The target is an HD domain-containing protein from a Hydrogenedentes bacterium.

Target sequence: MSDSSGRSDSSGPRPYSPRIVEAFAFSHGIHANHTRKGSGVPYITHVMSVAAIVGEHGGDEDTFIAALLHDAVEDGDGYATLEKVRAQFGARVADMVEACSDAFEKPKPKWRERKEQFIESMRSAAPEVKLIVAADKLHNLCATIGDYEAIGEEVWLRFTGRREGTLWYYATITQALANGWEHPLVDDLTASLETLHAACTRR

Starting nanobody, numbered sequentially rather than by an antibody scheme: QVQLQESGGGLVQAGGSLRLSCAVSGITDNAYWLYWYRQAPGKQRELVAIIYTSSYIIYADSAKGRFTISRDNTKNTVYLQMDNLKPEDTAVYYCNALYKSKNYWGQGTQVTVSS

The two are predicted to dock like this:
Amino acid sequence: MSDSSGRSDSSGPRPYSPRIVEAFAFSHGIHANHTRKGSGVPYITHVMSVAAIVGEHGGDEDTFIAALLHDAVEDGDGYATLEKVRAQFGARVADMVEACSDAFEKPKPKWRERKEQFIESMRSAAPEVKLIVAADKLHNLCATIGDYEAIGEEVWLRFTGRREGTLWYYATITQALANGWEHPLVDDLTASLETLHAACTRR
Amino acid sequence: QVQLQESGGGLVQAGGSLRLSCAVSGITDNAYWLYWYRQAPGKQRELVAIIYTSSYIIYADSAKGRFTISRDNTKNTVYLQMDNLKPEDTAVYYCNALYKSKNYWGQGTQVTVSS
């Protein structure tokens, strides 16, 4: 959607409206007491970083807002939170947030099954959803590289899939994102995976 | 341009072995990620193994201990050695290369494991 769909091409990119202030406030309300696993860093820094990457790659306002809110369903009250997003930010934003979530069901499928289902959904996801998910995975992967450099193999205890499952997930979702979507973030993801793996094998 | 061609499929008895090959043309710098996928009739495609370098290899749980992925950069070919085959391994096997943000797929090779 960073393309010029729905706007005059004789003008530059549209600036973001005050709706993004409302989205920051909503995201803060969800994540106020949340921190990133293991580091204690306020969780909002993650969603802000993801949104920034999306914006730098030409994401339109709805896509930027969806990036700020992409974890709101999983970290909030599920479908109830999704309906609040729809009411406040519209159906397009809510649909993108829903597409970025890997499970709503109770009980949740097991970790490997959830990730396999999510990977499969990314093969045919809309470009805007792929942009958000690629940005999310890039931010997480870069954080993991830094954490590995600091604490070594202990970092894997923070992930359900441990080392092997985590590397599997990132390599496979990167391939799925690249299905029908030729984007520089795919190169960034593969380069980051190579960096992480090289660090793991150097000792 | 970039093309992938699988070979080595066929009919084999349970407990037997096959070696699949994926010949890659149009990439000369060896900087591609190669994935083996398989798809049985009526099922979703599933990952079997991934290779980037000889030291960067990932297997799906169903493949561990039975399948070995390797690559020969002088022939620009990636292999999947499949040992102790089971009827559940029956599928069309596809290779996929991720290179410069683009996926390239072969046409697939049939593996049939009879009980």

Every structure and every change in binding described here is a prediction, not a measurement.

## Mutant 1: I50V, K102R

The starting nanobody is the first reference. Its I50, in CDR2, only grazes target A171 and T172, while K102, in CDR3, forms a salt bridge with target E182. Are I50V and K102R together predicted to hurt or help binding?

Result: They hurt, and the reference stays. V50 has no steady contact, while R102 keeps the salt bridge. Binder D61 gains a salt bridge with target R112, but binder S101 loses a hydrogen bond to the target's D187 backbone. The smaller valine may leave a gap, or arginine may shift CDR3.

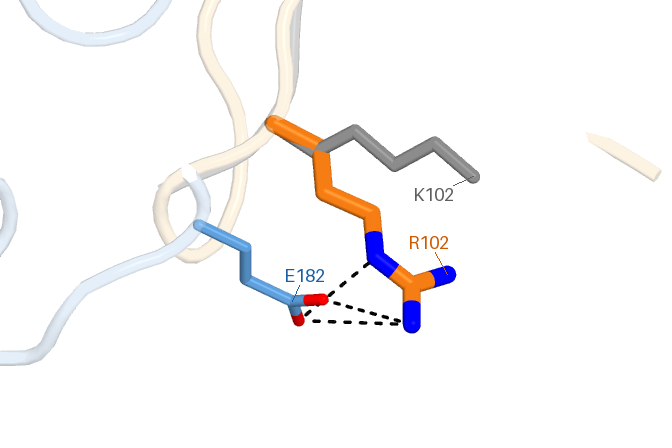
K102R beside target E182, with the old side chain gray, the new one orange and target residues blue. Here and below, any dashes link polar atoms that lie close in one sampled model; the text goes by what most predictions agree on, which may be fewer bonds.

## Mutant 2: W33R, Y52N, K102H

Binder W33, in CDR1, lies against target T190, L193 and E194. Both it and Y52, in CDR2, hydrogen-bond to E194, while binder K102 pairs with target E182. With W33R, Y52N and K102H, is the binder predicted to become less sticky?

Result: Yes, far less sticky, so the reference stays. No reliable bound structure emerges. Arginine probably replaces tryptophan's broad nonpolar face poorly, and a mostly neutral histidine would weaken the salt bridge, but the three effects cannot be separated.

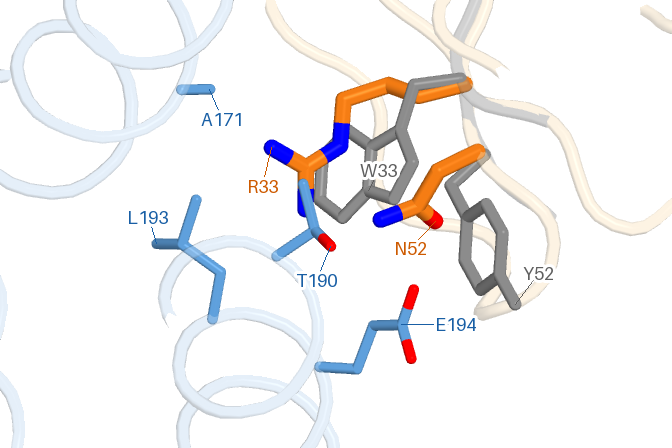
W33R and Y52N laid onto the reference pose, near target A171, T190, L193 and E194.

## Mutant 3: Y52R, Y56R, L98W

In CDR2, Y52 bonds to target E194 and Y56 rests on target H197. In CDR3, L98 contacts target T174 and V186. Do Y52R, Y56R and L98W do anything to predicted binding?

Result: Yes, they weaken it greatly, and the reference stands. The mutant cannot be placed on the target with confidence. Tryptophan may be too large for the leucine's space, though either arginine could also contribute.

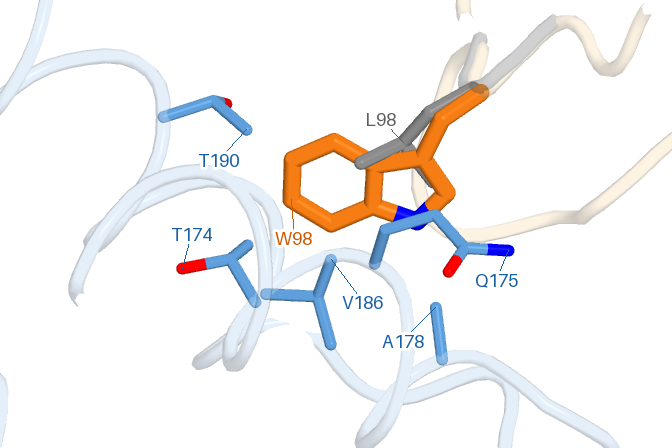
L98W laid onto the reference pose, among target T174, Q175, A178, V186 and T190.

## Mutant 4: Y52H, N96Q, S101T

Binder Y52 bonds to target E194, and N96, in CDR3, touches target Q175. Nearby, binder S101 contacts target V186 and hydrogen-bonds to D187 and the H183 backbone. Should Y52H, N96Q and S101T be expected to hurt or help binding?

Result: They hurt, leaving the reference in place. H52 and Q96 preserve the old contacts. T101 touches target V186 and D187 but makes none of serine's hydrogen bonds, and binder N103 loses one to target Q175. Threonine's extra methyl group may disturb the fit of CDR3.

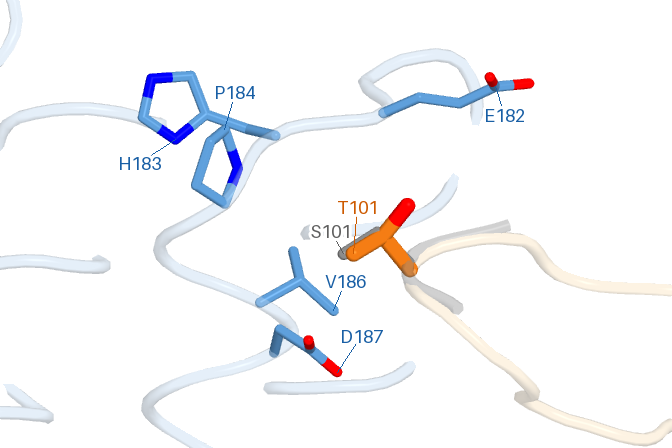
S101T beside target H183, V186 and D187.

## Mutant 5: Y56R, S101T

Binder Y56 leans on target H197, and S101 sits against target H183, V186 and D187. With Y56R and S101T, is the binder expected to lose stickiness?

Result: Yes, a great deal, so neither is kept. R56 still reaches H197 but brings its positive charge near target R163, which probably repels it. T101 again lacks serine's hydrogen bonds. Binder Y37, in the framework, also loses hold of target R123, and binder Y52 loses its bond to E194.

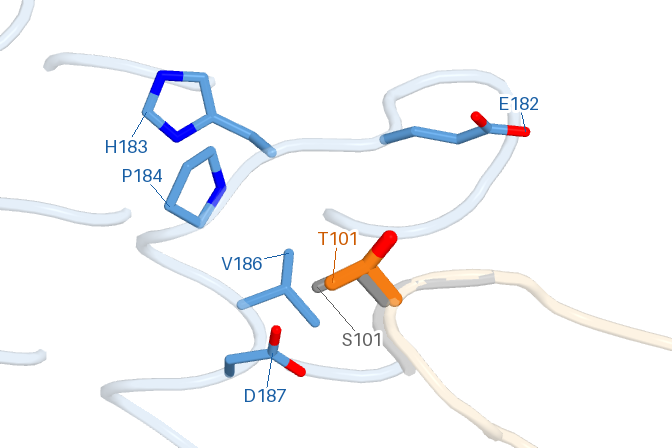
S101T near target E182, H183, V186 and D187.

## Mutant 6: W33T, Y35F, Y56H

Binder W33 covers target T190, L193 and E194, and Y56 touches target H197. Binder Y35, in CDR1, contacts target A171 and Q175 and hydrogen-bonds to the A171 backbone. Do W33T, Y35F and Y56H change predicted binding at all?

Result: Yes, they weaken it sharply, and the reference remains. T33 only brushes E194. F35 keeps its packing but has no hydroxyl for the backbone bond, while H56 still touches H197. Binder Y52 gains contact with H197 and loses its E194 bond. The two CDR1 mutations are the likeliest causes, since both remove interactions.

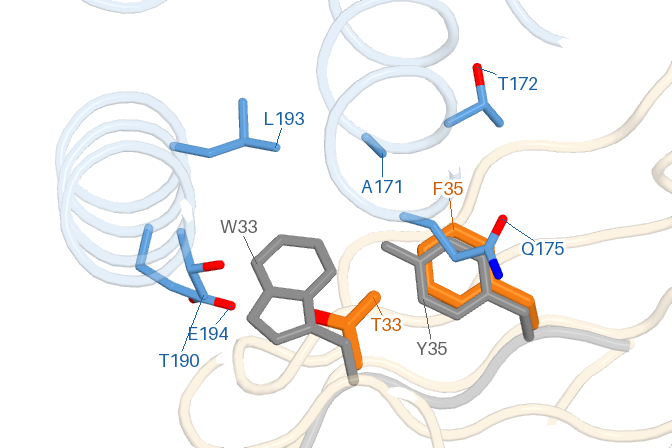
Y35F and W33T facing target A171, Q175, T190, L193 and E194.

## Mutant 7: Y35K

Binder Y35 sets its ring against target A171 and Q175, with its hydroxyl on the A171 backbone. Is Y35K alone predicted to hurt or help binding?

Result: It hurts badly and is dropped. No trustworthy complex is predicted. A flexible, charged lysine probably cannot replace a rigid ring that both packs against the helix and positions a hydrogen bond.

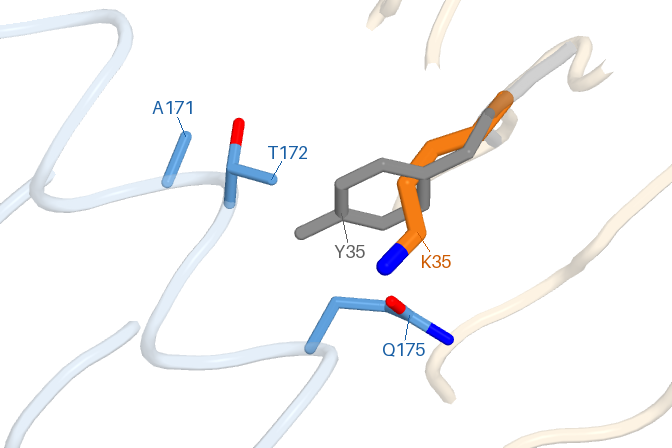
Y35K laid onto the reference pose, near target A171, T172 and Q175.

## Mutant 8: L98Y

Binder L98 nestles against target T174 and V186. With L98Y, does the modelled binder become less sticky?

Result: Yes, much less, so leucine stays. Y98 touches target T174, Q175 and A178 and hydrogen-bonds to T190, but leaves V186. Binder Y35 and Y52 gain contacts too, yet W33 loses its grip on target T190 and E194. The larger ring appears to displace the tryptophan, at a cost the new contacts do not repay.

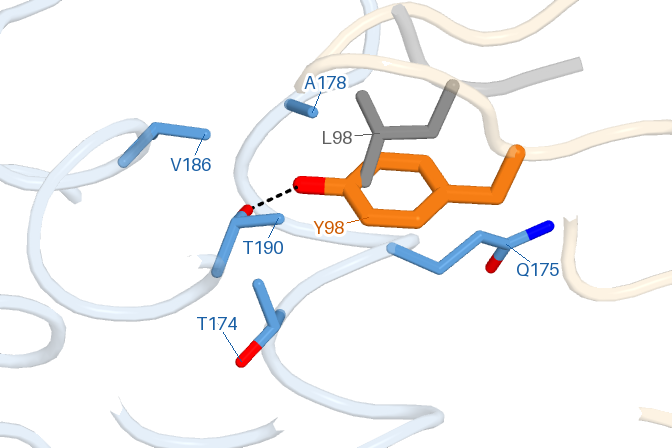
L98Y among target T174, Q175, A178, V186 and T190.

## Mutant 9: Y59H

Binder Y59, in CDR2, makes only glancing contact with target E164. Does Y59H do anything to predicted binding?

Result: Not really, it is about neutral, and the reference is unchanged. H59 is just as loosely associated with E164, so this position probably contributes little with either ring.

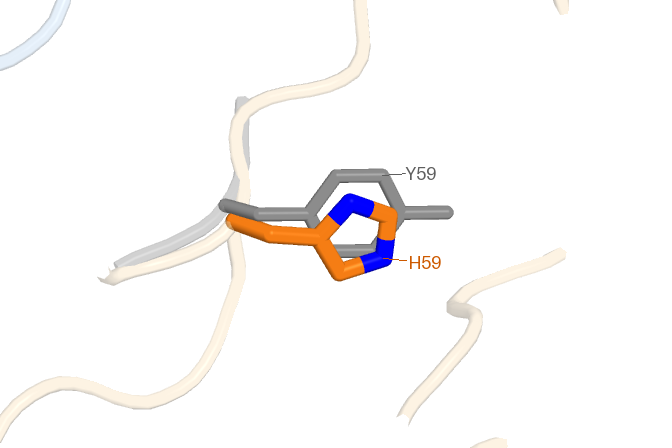
Y59H, with no target residue close enough to be drawn.

## Mutant 10: S55G, S101G

The backbone of binder S55, in CDR2, hydrogen-bonds to target H197. Binder S101 bonds to target H183 and D187 and touches V186. Are S55G and S101G predicted to hurt or help binding?

Result: They hurt, and neither is kept. G55 has no steady contact, and G101 retains only its backbone bond to D187. Binder W33 and Y52 gain some packing, but Y52 loses its E194 bond and Y37 its packing on target R123. The glycines may loosen both loops, and G101 has no side chain to offer V186.

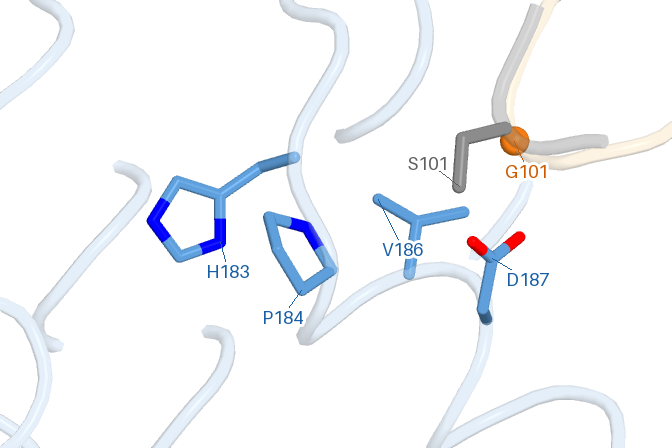
S101G beside target H183, V186 and D187.

## Mutant 11: Y56P, K100S, N103S

Binder Y56 rests on target H197. In CDR3, K100 skims target D187, while N103 packs against and hydrogen-bonds to target Q175 and A178. With Y56P, K100S and N103S, is the binder predicted to be less sticky?

Result: Yes, less sticky, so the reference holds. P56 hardly reaches H197, and S100 remains marginal. S103 keeps a bond to Q175 and contact with A178 but loses the bonds to their backbone. Binder N96 gains a bond to Q175, while I58 trades target L167 for E164. The shorter side chains at 56 and 103 probably fit less closely.

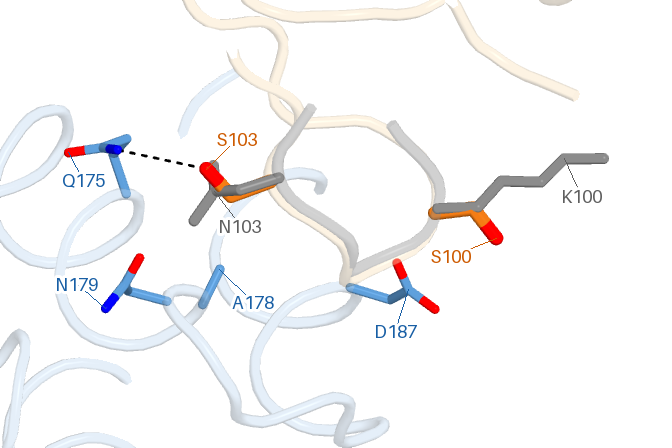
N103S and K100S near target Q175, A178, N179 and D187.

## Mutant 12: T53A, S54T, S101A

Binder T53 and S54, in CDR2, have no steady target contacts. Binder S101 touches target V186 and bonds to H183 and D187. Do T53A, S54T and S101A affect predicted binding?

Result: Yes, they strengthen it, and this mutant becomes the reference. A53 and T54 make no steady contact either. A101 keeps the V186 packing and its backbone bond to D187, and binder D61 gains a salt bridge with target R112. Serine's hydroxyl thus seems dispensable. Alanine may supply the packing glycine lacks without threonine's bulk, though no single mutation can be credited.

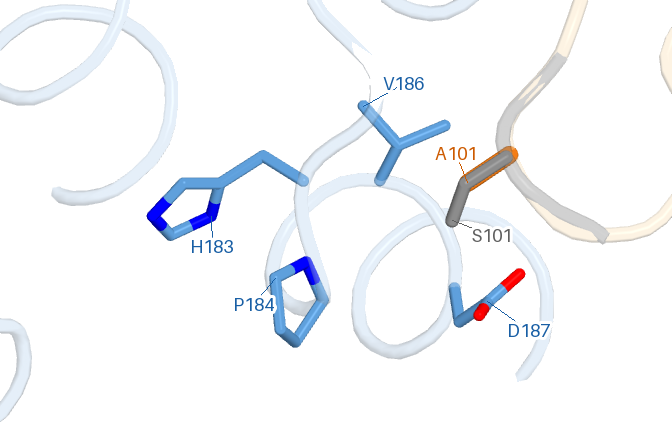
S101A beside target H183, V186 and D187.

## Mutant 13: L98T, K100N

In the new reference, binder L98 contacts target T174 and V186, and K100 lightly touches target D187. Are L98T and K100N expected to hurt or help binding?

Result: They hurt severely and are discarded. The binder has no dependable predicted position on the target. Threonine may be too short and polar for a site that seems suited to leucine's size and shape, but K100N could share the blame.

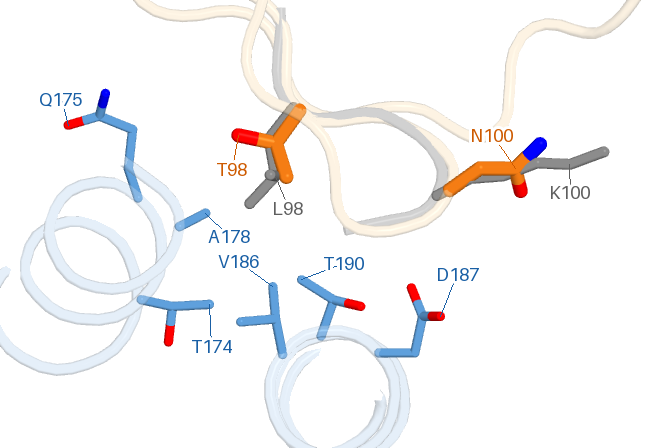
L98T and K100N laid onto the reference pose, near target T174, V186, D187 and T190.

## Mutant 14: N96Q, K100N, N103Y

Binder N96 touches target Q175, and K100 grazes D187. Binder N103 hydrogen-bonds to Q175 and packs against it and A178. With N96Q, K100N and N103Y, does predicted stickiness fall?

Result: Yes, steeply, so the reference stays. The bound arrangement is too uncertain to assign contacts. Tyrosine may crowd the spot where the small asparagine bonds to the helix, although the other two mutations have also appeared only in weaker mutants.

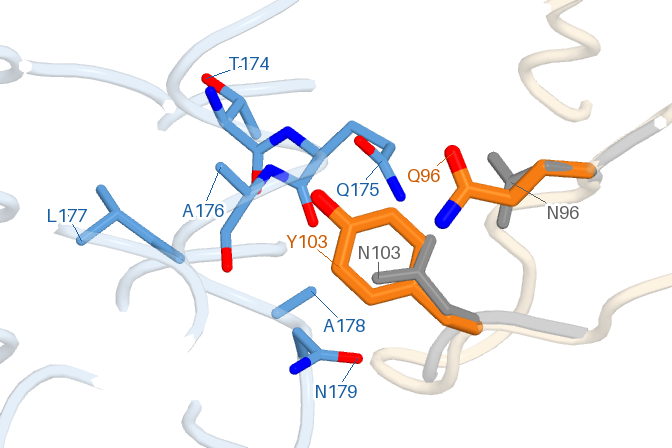
N103Y and N96Q laid onto the reference pose, near target T174, Q175, A178 and N179.

## Mutant 15: N30G, A31K

Binder N30 and A31, in CDR1, have no lasting contact with the target. Do N30G and A31K do anything to predicted binding?

Result: Yes, they strengthen it, and both enter the reference. Neither new residue steadily touches the target, but binder Y56 gains a hydrogen bond to the target's L167 backbone. Any effect is probably indirect, and the contacts do not explain how it arises.

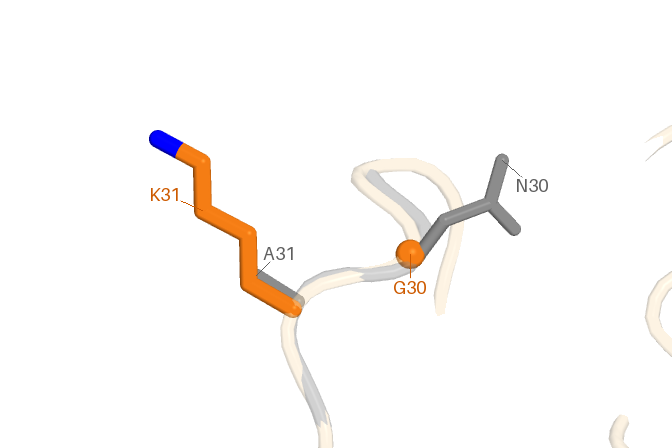
N30G and A31K, with no target residue close enough to be drawn.

## Mutant 16: Y52S

Binder Y52 lies against target E194 and hydrogen-bonds to it. Is Y52S predicted to hurt or help binding?

Result: It helps, and this mutant becomes the reference. S52 only brushes target H197, but binder W33 now reaches H197 and T54 packs against E194. Binder S55 and Y56 lose their hydrogen bonds to H197 and L167, and L98 leaves T174. Removing the ring may let its neighbors settle closer to the helix. The weaker mutants with asparagine, arginine or histidine here all carried other mutations, so they do not show that tyrosine is needed.

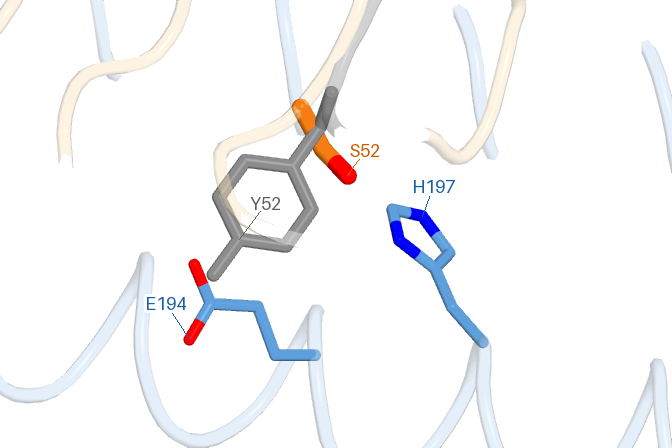
Y52S beside target E194 and H197.

## What the target wants

The best design overall is mutant 16, carrying N30G, A31K, Y52S, T53A, S54T and S101A. It has a confidently modelled interface and is predicted to bind far better than the starting nanobody.

Final sequence: QVQLQESGGGLVQAGGSLRLSCAVSGITDGKYWLYWYRQAPGKQRELVAIISATSYIIYADSAKGRFTISRDNTKNTVYLQMDNLKPEDTAVYYCNALYKAKNYWGQGTQVTVSS

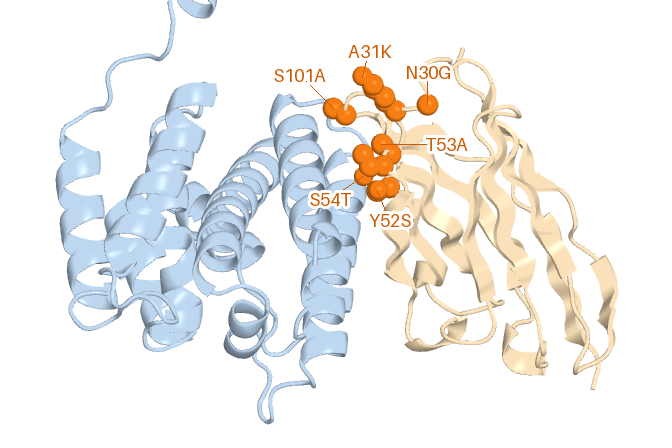
The final complex, with the target pale blue, the binder pale orange and the side chains that differ from the start as orange spheres.

The predictions favor aromatic binder residues against the target's helices: W33 across A171, T190, L193, E194 and H197, Y35 bonding to the A171 backbone, and Y56 on L167 and H197. Binder Y37 bonds to target R123 and Q175, I58 covers L167 and W168, and K64 pairs with E164, though these three were never varied.

In CDR3, they favor leucine at 98 and alanine at 101 against target V186, asparagines at 96 and 103 around Q175, and a positive charge at 102 for E182. In CDR2, a small serine at 52 is preferred to tyrosine despite the lost hydrogen bond.

The clearest changes to avoid are lysine at binder position 35 and tyrosine at 98, each strongly unfavorable by itself in the predictions. Combined mutations also argue against removing W33, placing a positive charge at 56 near target R163, or adding bulk at 101 or 103. Overall, the predictions favor preserving the aromatic contacts and the fit of CDR3 while adjusting the residues around them.